The target is a SWIM zinc finger family protein from an unclassified Endozoicomonas, possibly a single domain of it, and the binder is a 125-residue nanobody. All structures and outcomes here are computed predictions, untested by experiment.

Target sequence: MHSLNPDLIDLFRAKTAQRGVDYFRRNKVISLELDDETGILSGQVKGSEGRVYLVDIELNPYPDDPAEDAVSGTCTCPIQFNCKHVCALMLRAEKHFGRGSN

Starting nanobody: EVQLVESGGGLVEAGGSLRLSCVASGLTFSRYLMAWFRQVPGQEREFVSHISWSGRITYYADSVKGRFTISRDNAKNAMYLQMNELKPDDTAVYYCAATRSRNYKPGEPSSYSFWGQGTQVTVSS

Computed backbone of the complex, before any changes:
């Protein structure tokens, strides 16, 4: 089990974060791409019953004060914004880039 | 010292269009997530739309999706709401709101730190 970044989890409400961690650990994130020019993180997250949701996240361009950080992410799921799928994609991105993929 | 000032409201017939503006001062505008809310007297403020720092991520209430377009111009410290195909049910005072809160929910007014005074939109049938 890989370590999770507790600061990233705190960007979401507690129930959303718990569900996002579950999705991340169950490998529901099936694609991940960062567009360095726009700062948009994109990916696909598997849902129930074979559904695949498309997620787009704008990374905070001003990370100088983590206490004031926020998340702005959309998803094609019924929740649409800052859902568990957004959380799962951010966790996958942290694992991917935190392991030296820069 | 932070001020958000809405403008562009008015009276319009159903099916018409209006463009609202929100001009900010006293804050570093590009650091803020922005939203539009609206309120009918006697009701709670209703979420209308959200826009990310760069404007690339937008989110709309179902009641306005496809008719309203949110945008921002960080060089002018301004956010806009283009409202097309207006309906009498869109009649409300429209507020702009700003936040940097890490745990915000876009549909919850308590998530926003700064608010404008509002601009009235009235749609006649």
């Amino acid at each position: 089990m890989h370590s999770l970044n507790p600061d990233l989890i705190d960007l979401f409400r507690a129930k959303t974060a718990q569900r996002g961690v579950d999705y991340f650990r169950r490998n529901k994130v099936i694609s991940l791409e960062l567009d360095d020019e726009t700062g948009i993180l994109s990916g696909q997250v598997k849902g129930s019953e074979g559904r695949v949701y498309l997620v787009d996240i704008e990374l905070n361009p001003y990370p100088d004060d983590p206490a004031e950080d926020a998340v702005s992410g959309t998803c094609t799921c019924p929740i649409q914004f800052n859902c568990k799928h957004v959380c799962a994609l951010m966790l996958r991105a942290e694992k991917h880039f935190g392991r030296g993929s820069n | 010292e932070v001020q958000l000032v809405e403008s562009g409201g008015g009276l319009v017939e159903a099916g018409g269009s209006l463009r609202l503006s929100c001009v900010a001062s006293g804050l570093t505008f590009s650091r803020y997530l922005m939203a539009w809310f609206r309120q009918v007297p006697g009701q709670e403020r209703e979420f209308v739309s959200h826009i990310s720092w760069s404007g690339r991520i937008t989110y709309y209430a179902d009641s306005v999706k496809g008719r309203f377009t949110i945008s921002r111009d960080n060089a002018k410290n301004a956010m806009y709401l283009q409202m097309n195909e207006l309906k009498p049910d869109d009649t409300a005072v429209y507020y702009c709101a700003a936040t940097r809160s890490r745990n915000y929910k876009p549909g919850e007014p308590s998530s926003y730190s700064f608010w404008g005074q509002g601009t009235q939109v009235t749609v006649s049938s």

Numbering runs sequentially along each chain, with no antibody scheme. In CDR2, Ser52 and Ser54 hydrogen-bond to target Glu58, while Trp53 lies against target Glu58, Asn60, Pro61, Ala70 and Ser72. CDR1 meets target Tyr62 and Asp64. CDR3 stretches from the target's acidic loop around Glu68 to its Arg13 and Phe81. Each mutant is made from, and compared with, the best design so far, called the template.

## Mutant 1

With arginine 31 to alanine and tyrosine 59 to arginine, the predicted grip on the target loosens sharply. In the template, Arg31 forms a salt bridge with target Asp64 and rests on Tyr62, while Tyr59 lies against target Gln80 and Phe81. The mutant has no reliable placement, so the lost bridge and the new charge beside a phenyl ring are both only suspects.

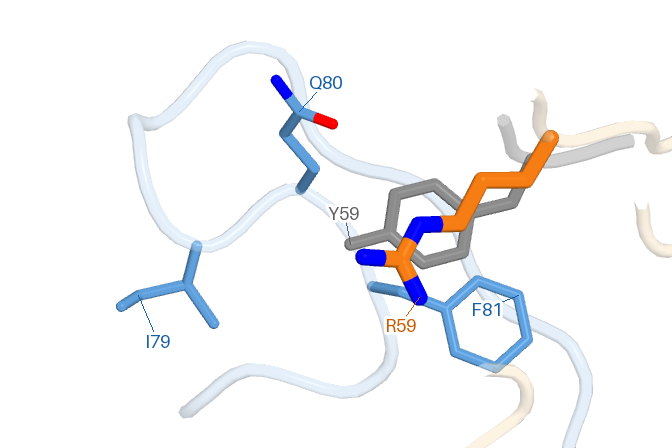
Tyrosine 59 to arginine near target Gln80 and Phe81, with the old side chain gray, the new one orange and target residues blue. In every panel, a dashed line is a polar contact in that particular model; only those that persist from model to model count as bonds in the text.

## Mutant 2

Leucine 33 to isoleucine, serine 101 to tyrosine and proline 106 to aspartate — predicted call: much worse. Ile33 loses leucine's faint contact, and Tyr101 only grazes target Ala67. Asp106 gains a salt bridge with target Arg13 but gives up proline's packing on Phe81, and binder His50 loses its hydrogen bond to target Ser72. The new bridge evidently cannot offset the combined changes.

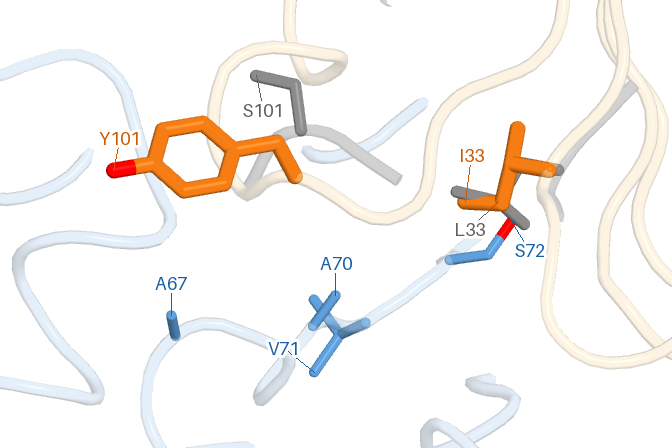
Serine 101 to tyrosine and leucine 33 to isoleucine, with target Ala67, Ala70, Val71 and Ser72.

## Mutant 3

So, serine 110 to glutamate versus the template: the two are predicted to bind about equally. Neither side chain keeps a contact with the target, so the added charge has no evident partner. The template stays.

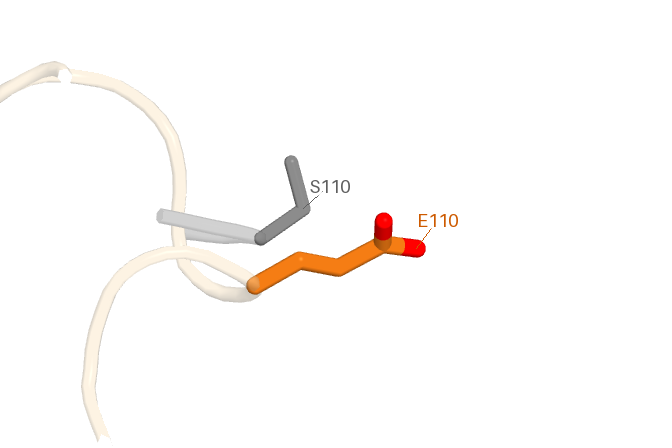
Serine 110 to glutamate, with no target residue near enough to draw.

## Mutant 4

Introducing lysine 105 to glycine and serine 113 to alanine is expected to leave binding largely intact. Lys105 packs against target Arg13 despite their like charges, and glycine removes both contact and repulsion, which may cancel out. Position 113 stays clear of the target. Binder Arg100 trades target Glu68 for Asp65. The starting design remains the template.

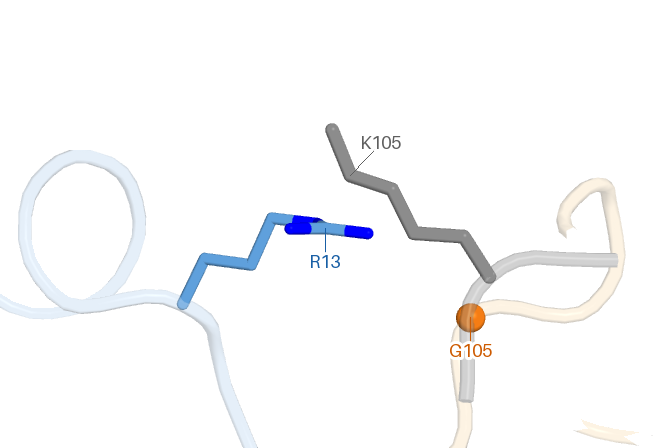
Lysine 105 to glycine beside target Arg13.

## Mutant 5

The modelled grip loosens greatly with tryptophan 53 to glutamine, arginine 100 to tyrosine and glutamate 108 to glutamine. These remove the broad indole resting between target Glu58 and Ala70, along with the charges that pair with target Glu68 and Arg13. No dependable complex emerges, and the blame cannot be divided.

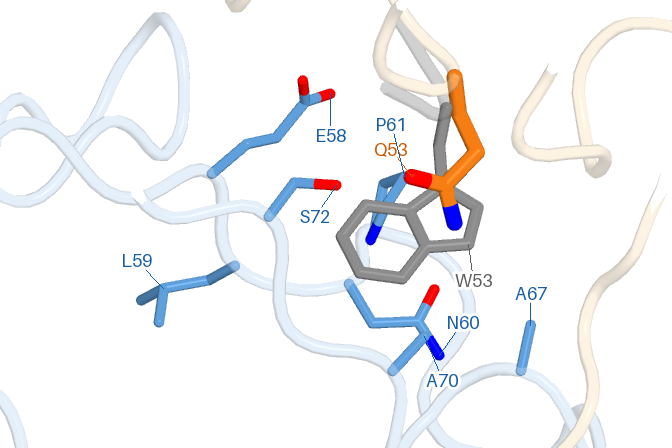
Tryptophan 53 to glutamine among target Glu58, Asn60, Pro61, Ala70 and Ser72.

## Mutant 6

Isoleucine 57 to valine — computed call: no real difference. The shorter side chain leaves target Ile40 and Asp56, keeps Glu58 and picks up Thr74. Either branched hydrophobic residue seems to suit these target strands, and isoleucine stays.

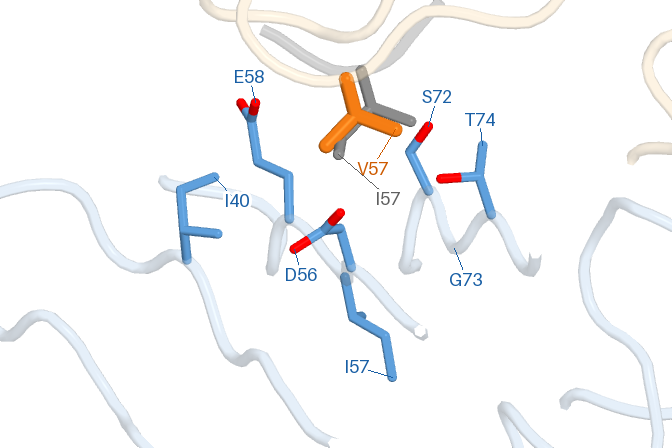
Isoleucine 57 to valine near target Ile40, Asp56, Glu58 and Thr74.

## Mutant 7

So, asparagine 103 to tyrosine with lysine 105 to tyrosine, versus the template: the mutant is predicted to bind tighter. Asn103 only brushes target Asp10, whereas Tyr103 packs against Asp10 and Leu11. Tyr105 lies on target Phe12 and Arg13 and hydrogen-bonds to the Arg13 backbone. Neutral rings plausibly suit this patch by covering nonpolar surface without repelling the arginine. This mutant becomes the template.

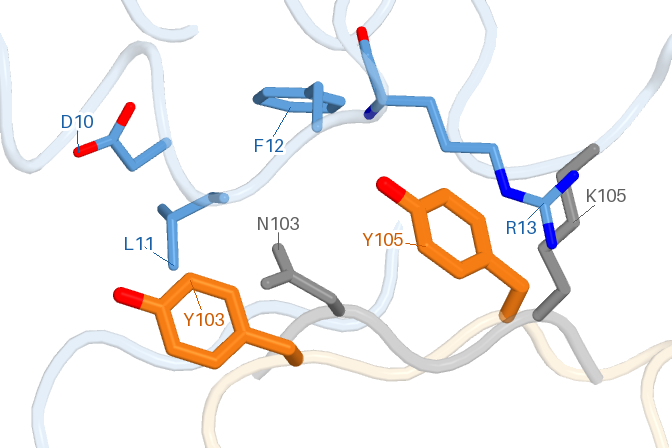
Lysine 105 to tyrosine and asparagine 103 to tyrosine, with target Asp10, Leu11, Phe12 and Arg13.

## Mutant 8

Introducing serine 52 to asparagine and tyrosine 104 to phenylalanine is predicted to lower binding. Asn52 hydrogen-bonds to target Ser72 in place of Glu58, and binder His50 loses its own bond to Ser72. Phe104 still touches target Phe81 but lacks the hydroxyl for bonding to Ser72 and the Val71 backbone. Either replacement could be disturbing this polar network.

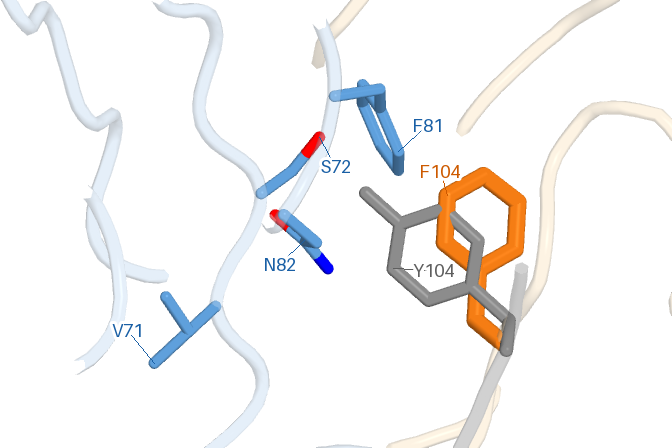
Tyrosine 104 to phenylalanine near target Val71, Ser72 and Phe81.

## Mutant 9

With serine 52 to arginine alone, the predicted grip loosens drastically. Arginine might seem a natural partner for target Glu58, yet the mutant finds no trustworthy placement. Serine hydrogen-bonds to that glutamate at short range, and there is probably no room for a long side chain.

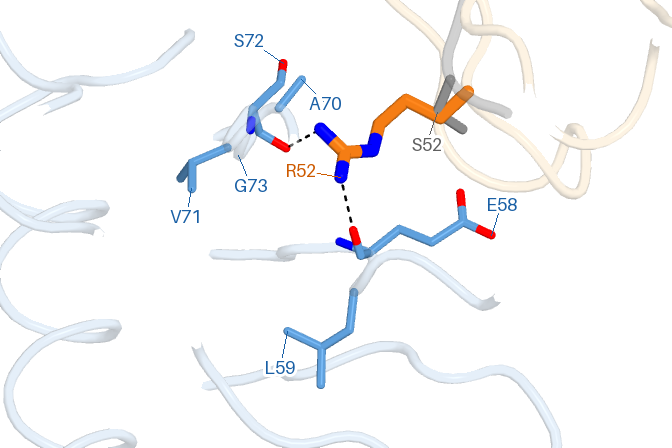
Serine 52 to arginine near target Glu58, Val71 and Ser72.

## Mutant 10

Histidine 50 to phenylalanine, serine 52 to glutamate and arginine 100 to tyrosine — predicted call: far worse. Phenylalanine cannot make histidine's hydrogen bond to target Ser72, and tyrosine cannot form the salt bridge to target Asp65. Glu52 would bring bulk and like charge up to target Glu58. These explanations remain conjecture, since the binding mode is unresolved.

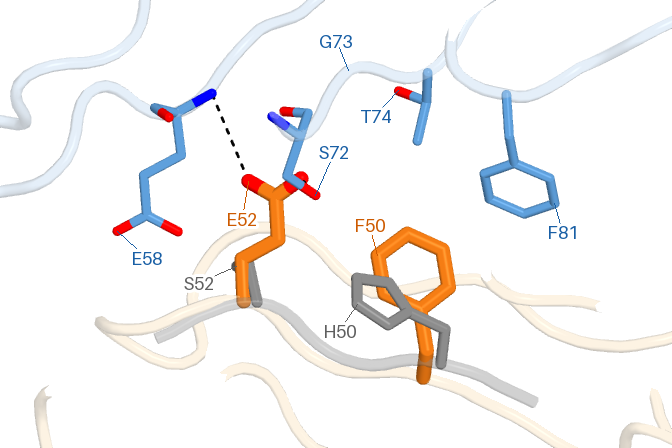
Serine 52 to glutamate and histidine 50 to phenylalanine, with target Glu58, Ser72 and Phe81.

## Mutant 11

So, tyrosine 105 to glycine versus the template: predicted binding is about the same. The contacts with target Phe12 and Arg13 disappear, and glycine only skims target Phe81 and Asn82. Those tyrosine contacts appear dispensable, which suggests that Tyr103 supplies much of the gain in mutant 7. The template keeps both tyrosines.

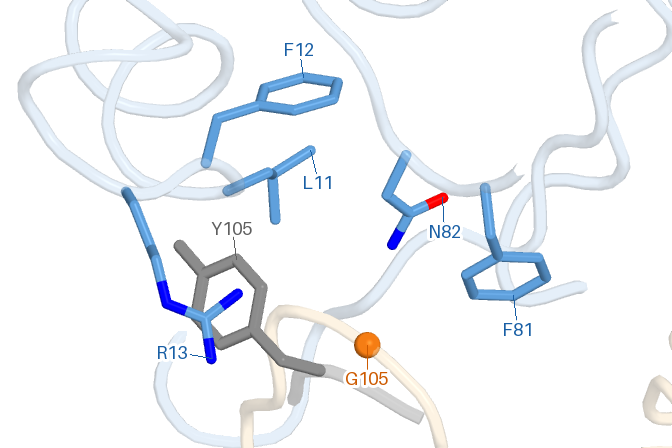
Tyrosine 105 to glycine near target Phe12, Arg13, Phe81 and Asn82.

## Mutant 12

Introducing arginine 102 to isoleucine is expected to weaken binding. Arg102 hydrogen-bonds to the backbone of target Asp7, pairs with Asp69 and packs along Leu11 and Ala67. Isoleucine keeps only Ala67, and binder Arg100 also loses its bridge to target Asp65. This acidic stretch seems to need arginine's reach and charge.

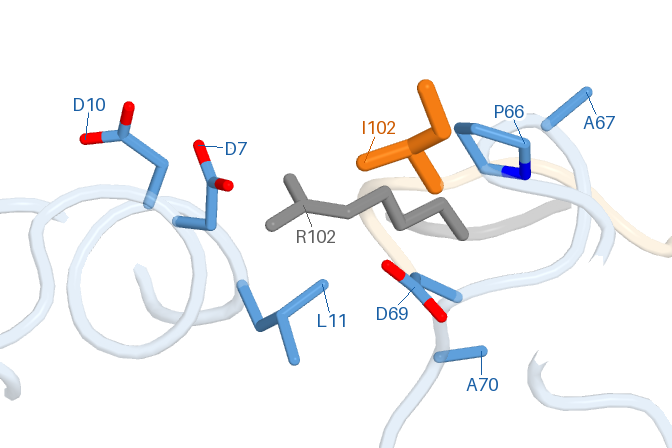
Arginine 102 to isoleucine among target Asp7, Leu11, Ala67 and Asp69.

## Mutant 13

The predicted grip tightens with leucine 33 to arginine. Leucine scarcely reaches target Ser72, while arginine hydrogen-bonds to it and to the backbone of target Val71. Binder His50 gives up its bond to Ser72, but a long hydrogen-bond donor apparently serves this strand better. Arg33 joins the template.

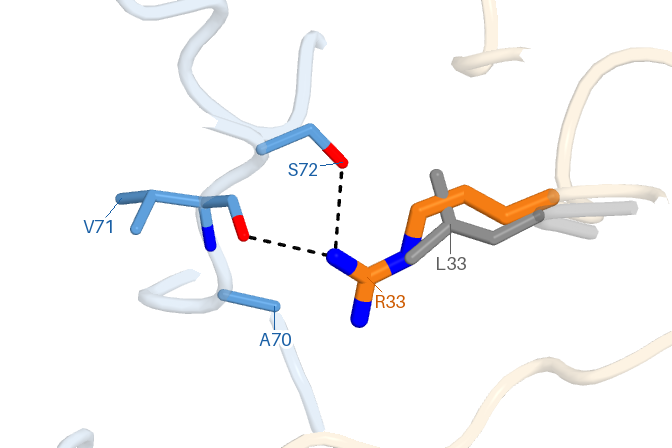
Leucine 33 to arginine beside target Ala70, Val71 and Ser72.

## Mutant 14

Serine 52 to leucine, tyrosine 59 to alanine and tyrosine 105 to glycine — modelled call: much worse. Leu52 packs against target Glu58, Ser72 and Phe81 but cannot hydrogen-bond, and Ala59 loses target Gln80 and Phe81. Gly105 leaves target Arg13. The nanobody shifts, and its Arg33 lets go of the target's Val71 backbone. Since Gly105 is tolerated in mutant 11, positions 52 and 59 are the likelier causes.

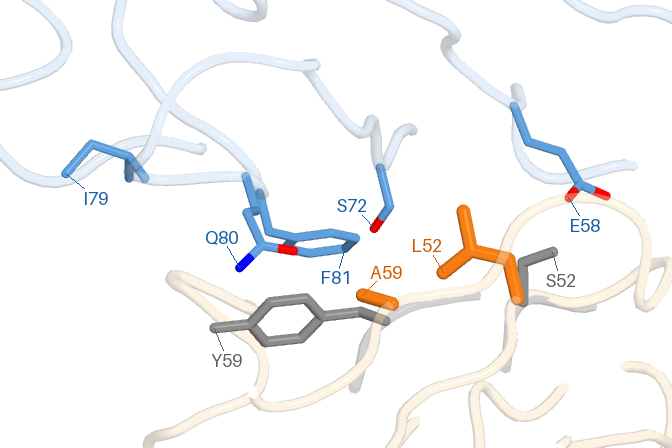
Serine 52 to leucine and tyrosine 59 to alanine, with target Glu58, Ser72, Gln80 and Phe81.

## Mutant 15

So, tyrosine 59 to leucine, glycine 107 to aspartate and proline 109 to leucine, versus the template: the mutant is predicted to bind tighter. Leu59 preserves the packing on target Gln80 and Phe81. Asp107 adds a salt bridge to target Arg13 where glycine has no contact, and binder Tyr105 now reaches target Asn82. Position 109 stays off the target. The bridge is an appealing explanation, though no mutant isolates it. All three replacements enter the template.

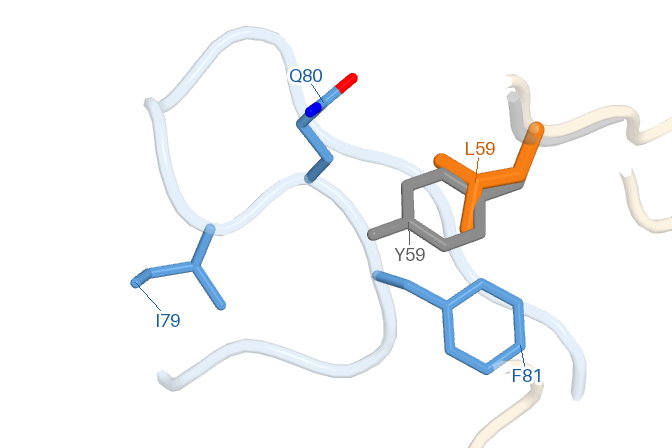
Tyrosine 59 to leucine beside target Ile79, Gln80 and Phe81.

## Mutant 16

Introducing arginine 33 to tyrosine, leucine 59 to tyrosine and tyrosine 103 to asparagine is predicted to lower binding severely. The mutant lacks both the arginine that bonds to target Val71 and Ser72 and the ring that now covers target Leu11, Phe12 and Arg13, and it has no credible docked position. Earlier templates accommodate Tyr59 and Asn103, which casts suspicion on the bulky Tyr33 without isolating it.

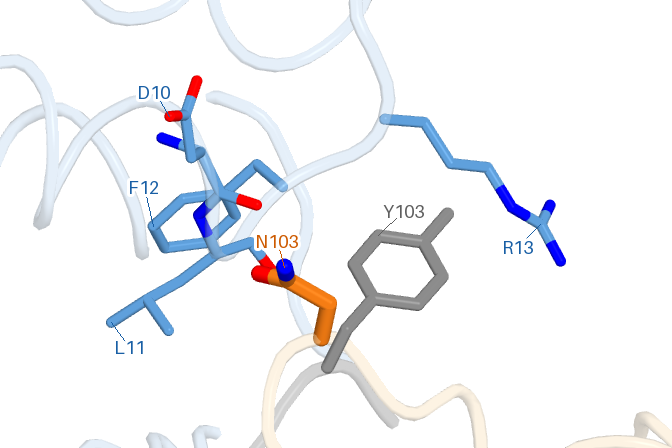
Tyrosine 103 to asparagine near target Asp10, Leu11, Phe12 and Arg13.

## The resulting design

Mutant 15 is the best overall, with a confidently modelled interface and predicted binding far better than at the start. It carries Arg33, Leu59, Tyr103, Tyr105, Asp107 and Leu109.

Final sequence: EVQLVESGGGLVEAGGSLRLSCVASGLTFSRYRMAWFRQVPGQEREFVSHISWSGRITLYADSVKGRFTISRDNAKNAMYLQMNELKPDDTAVYYCAATRSRYYYPDELSSYSFWGQGTQVTVSS

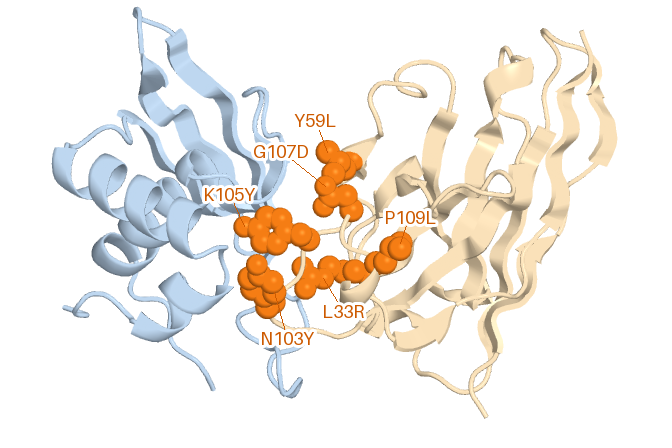
The whole final complex, with the target pale blue, the binder pale orange and side chains that differ from the start as orange spheres.

## What the target wants

Single replacements give the clearest guidance. The predictions favor arginine at binder position 33 for hydrogen bonds to target Val71 and Ser72, a small serine at 52 against target Glu58, and arginine at 102 between target Asp7 and Asp69.

Grouped replacements suggest, less firmly, an aromatic ring at 103 over target Leu11 to Arg13, and acidic residues at 107 and 108 for that arginine. They also favor keeping the broad Trp53, the hydroxyl of Tyr104, nonpolar bulk at 59 and Pro106 against target Phe81, and positive charges at 31 and 100 facing the target's acidic loop. Positions 57, 105, 110 and 113 show some latitude.

The predictions argue against enlarging position 52, even with a complementary charge, against a short nonpolar residue at 102, and against giving up established packing or hydrogen bonds simply to gain a salt bridge.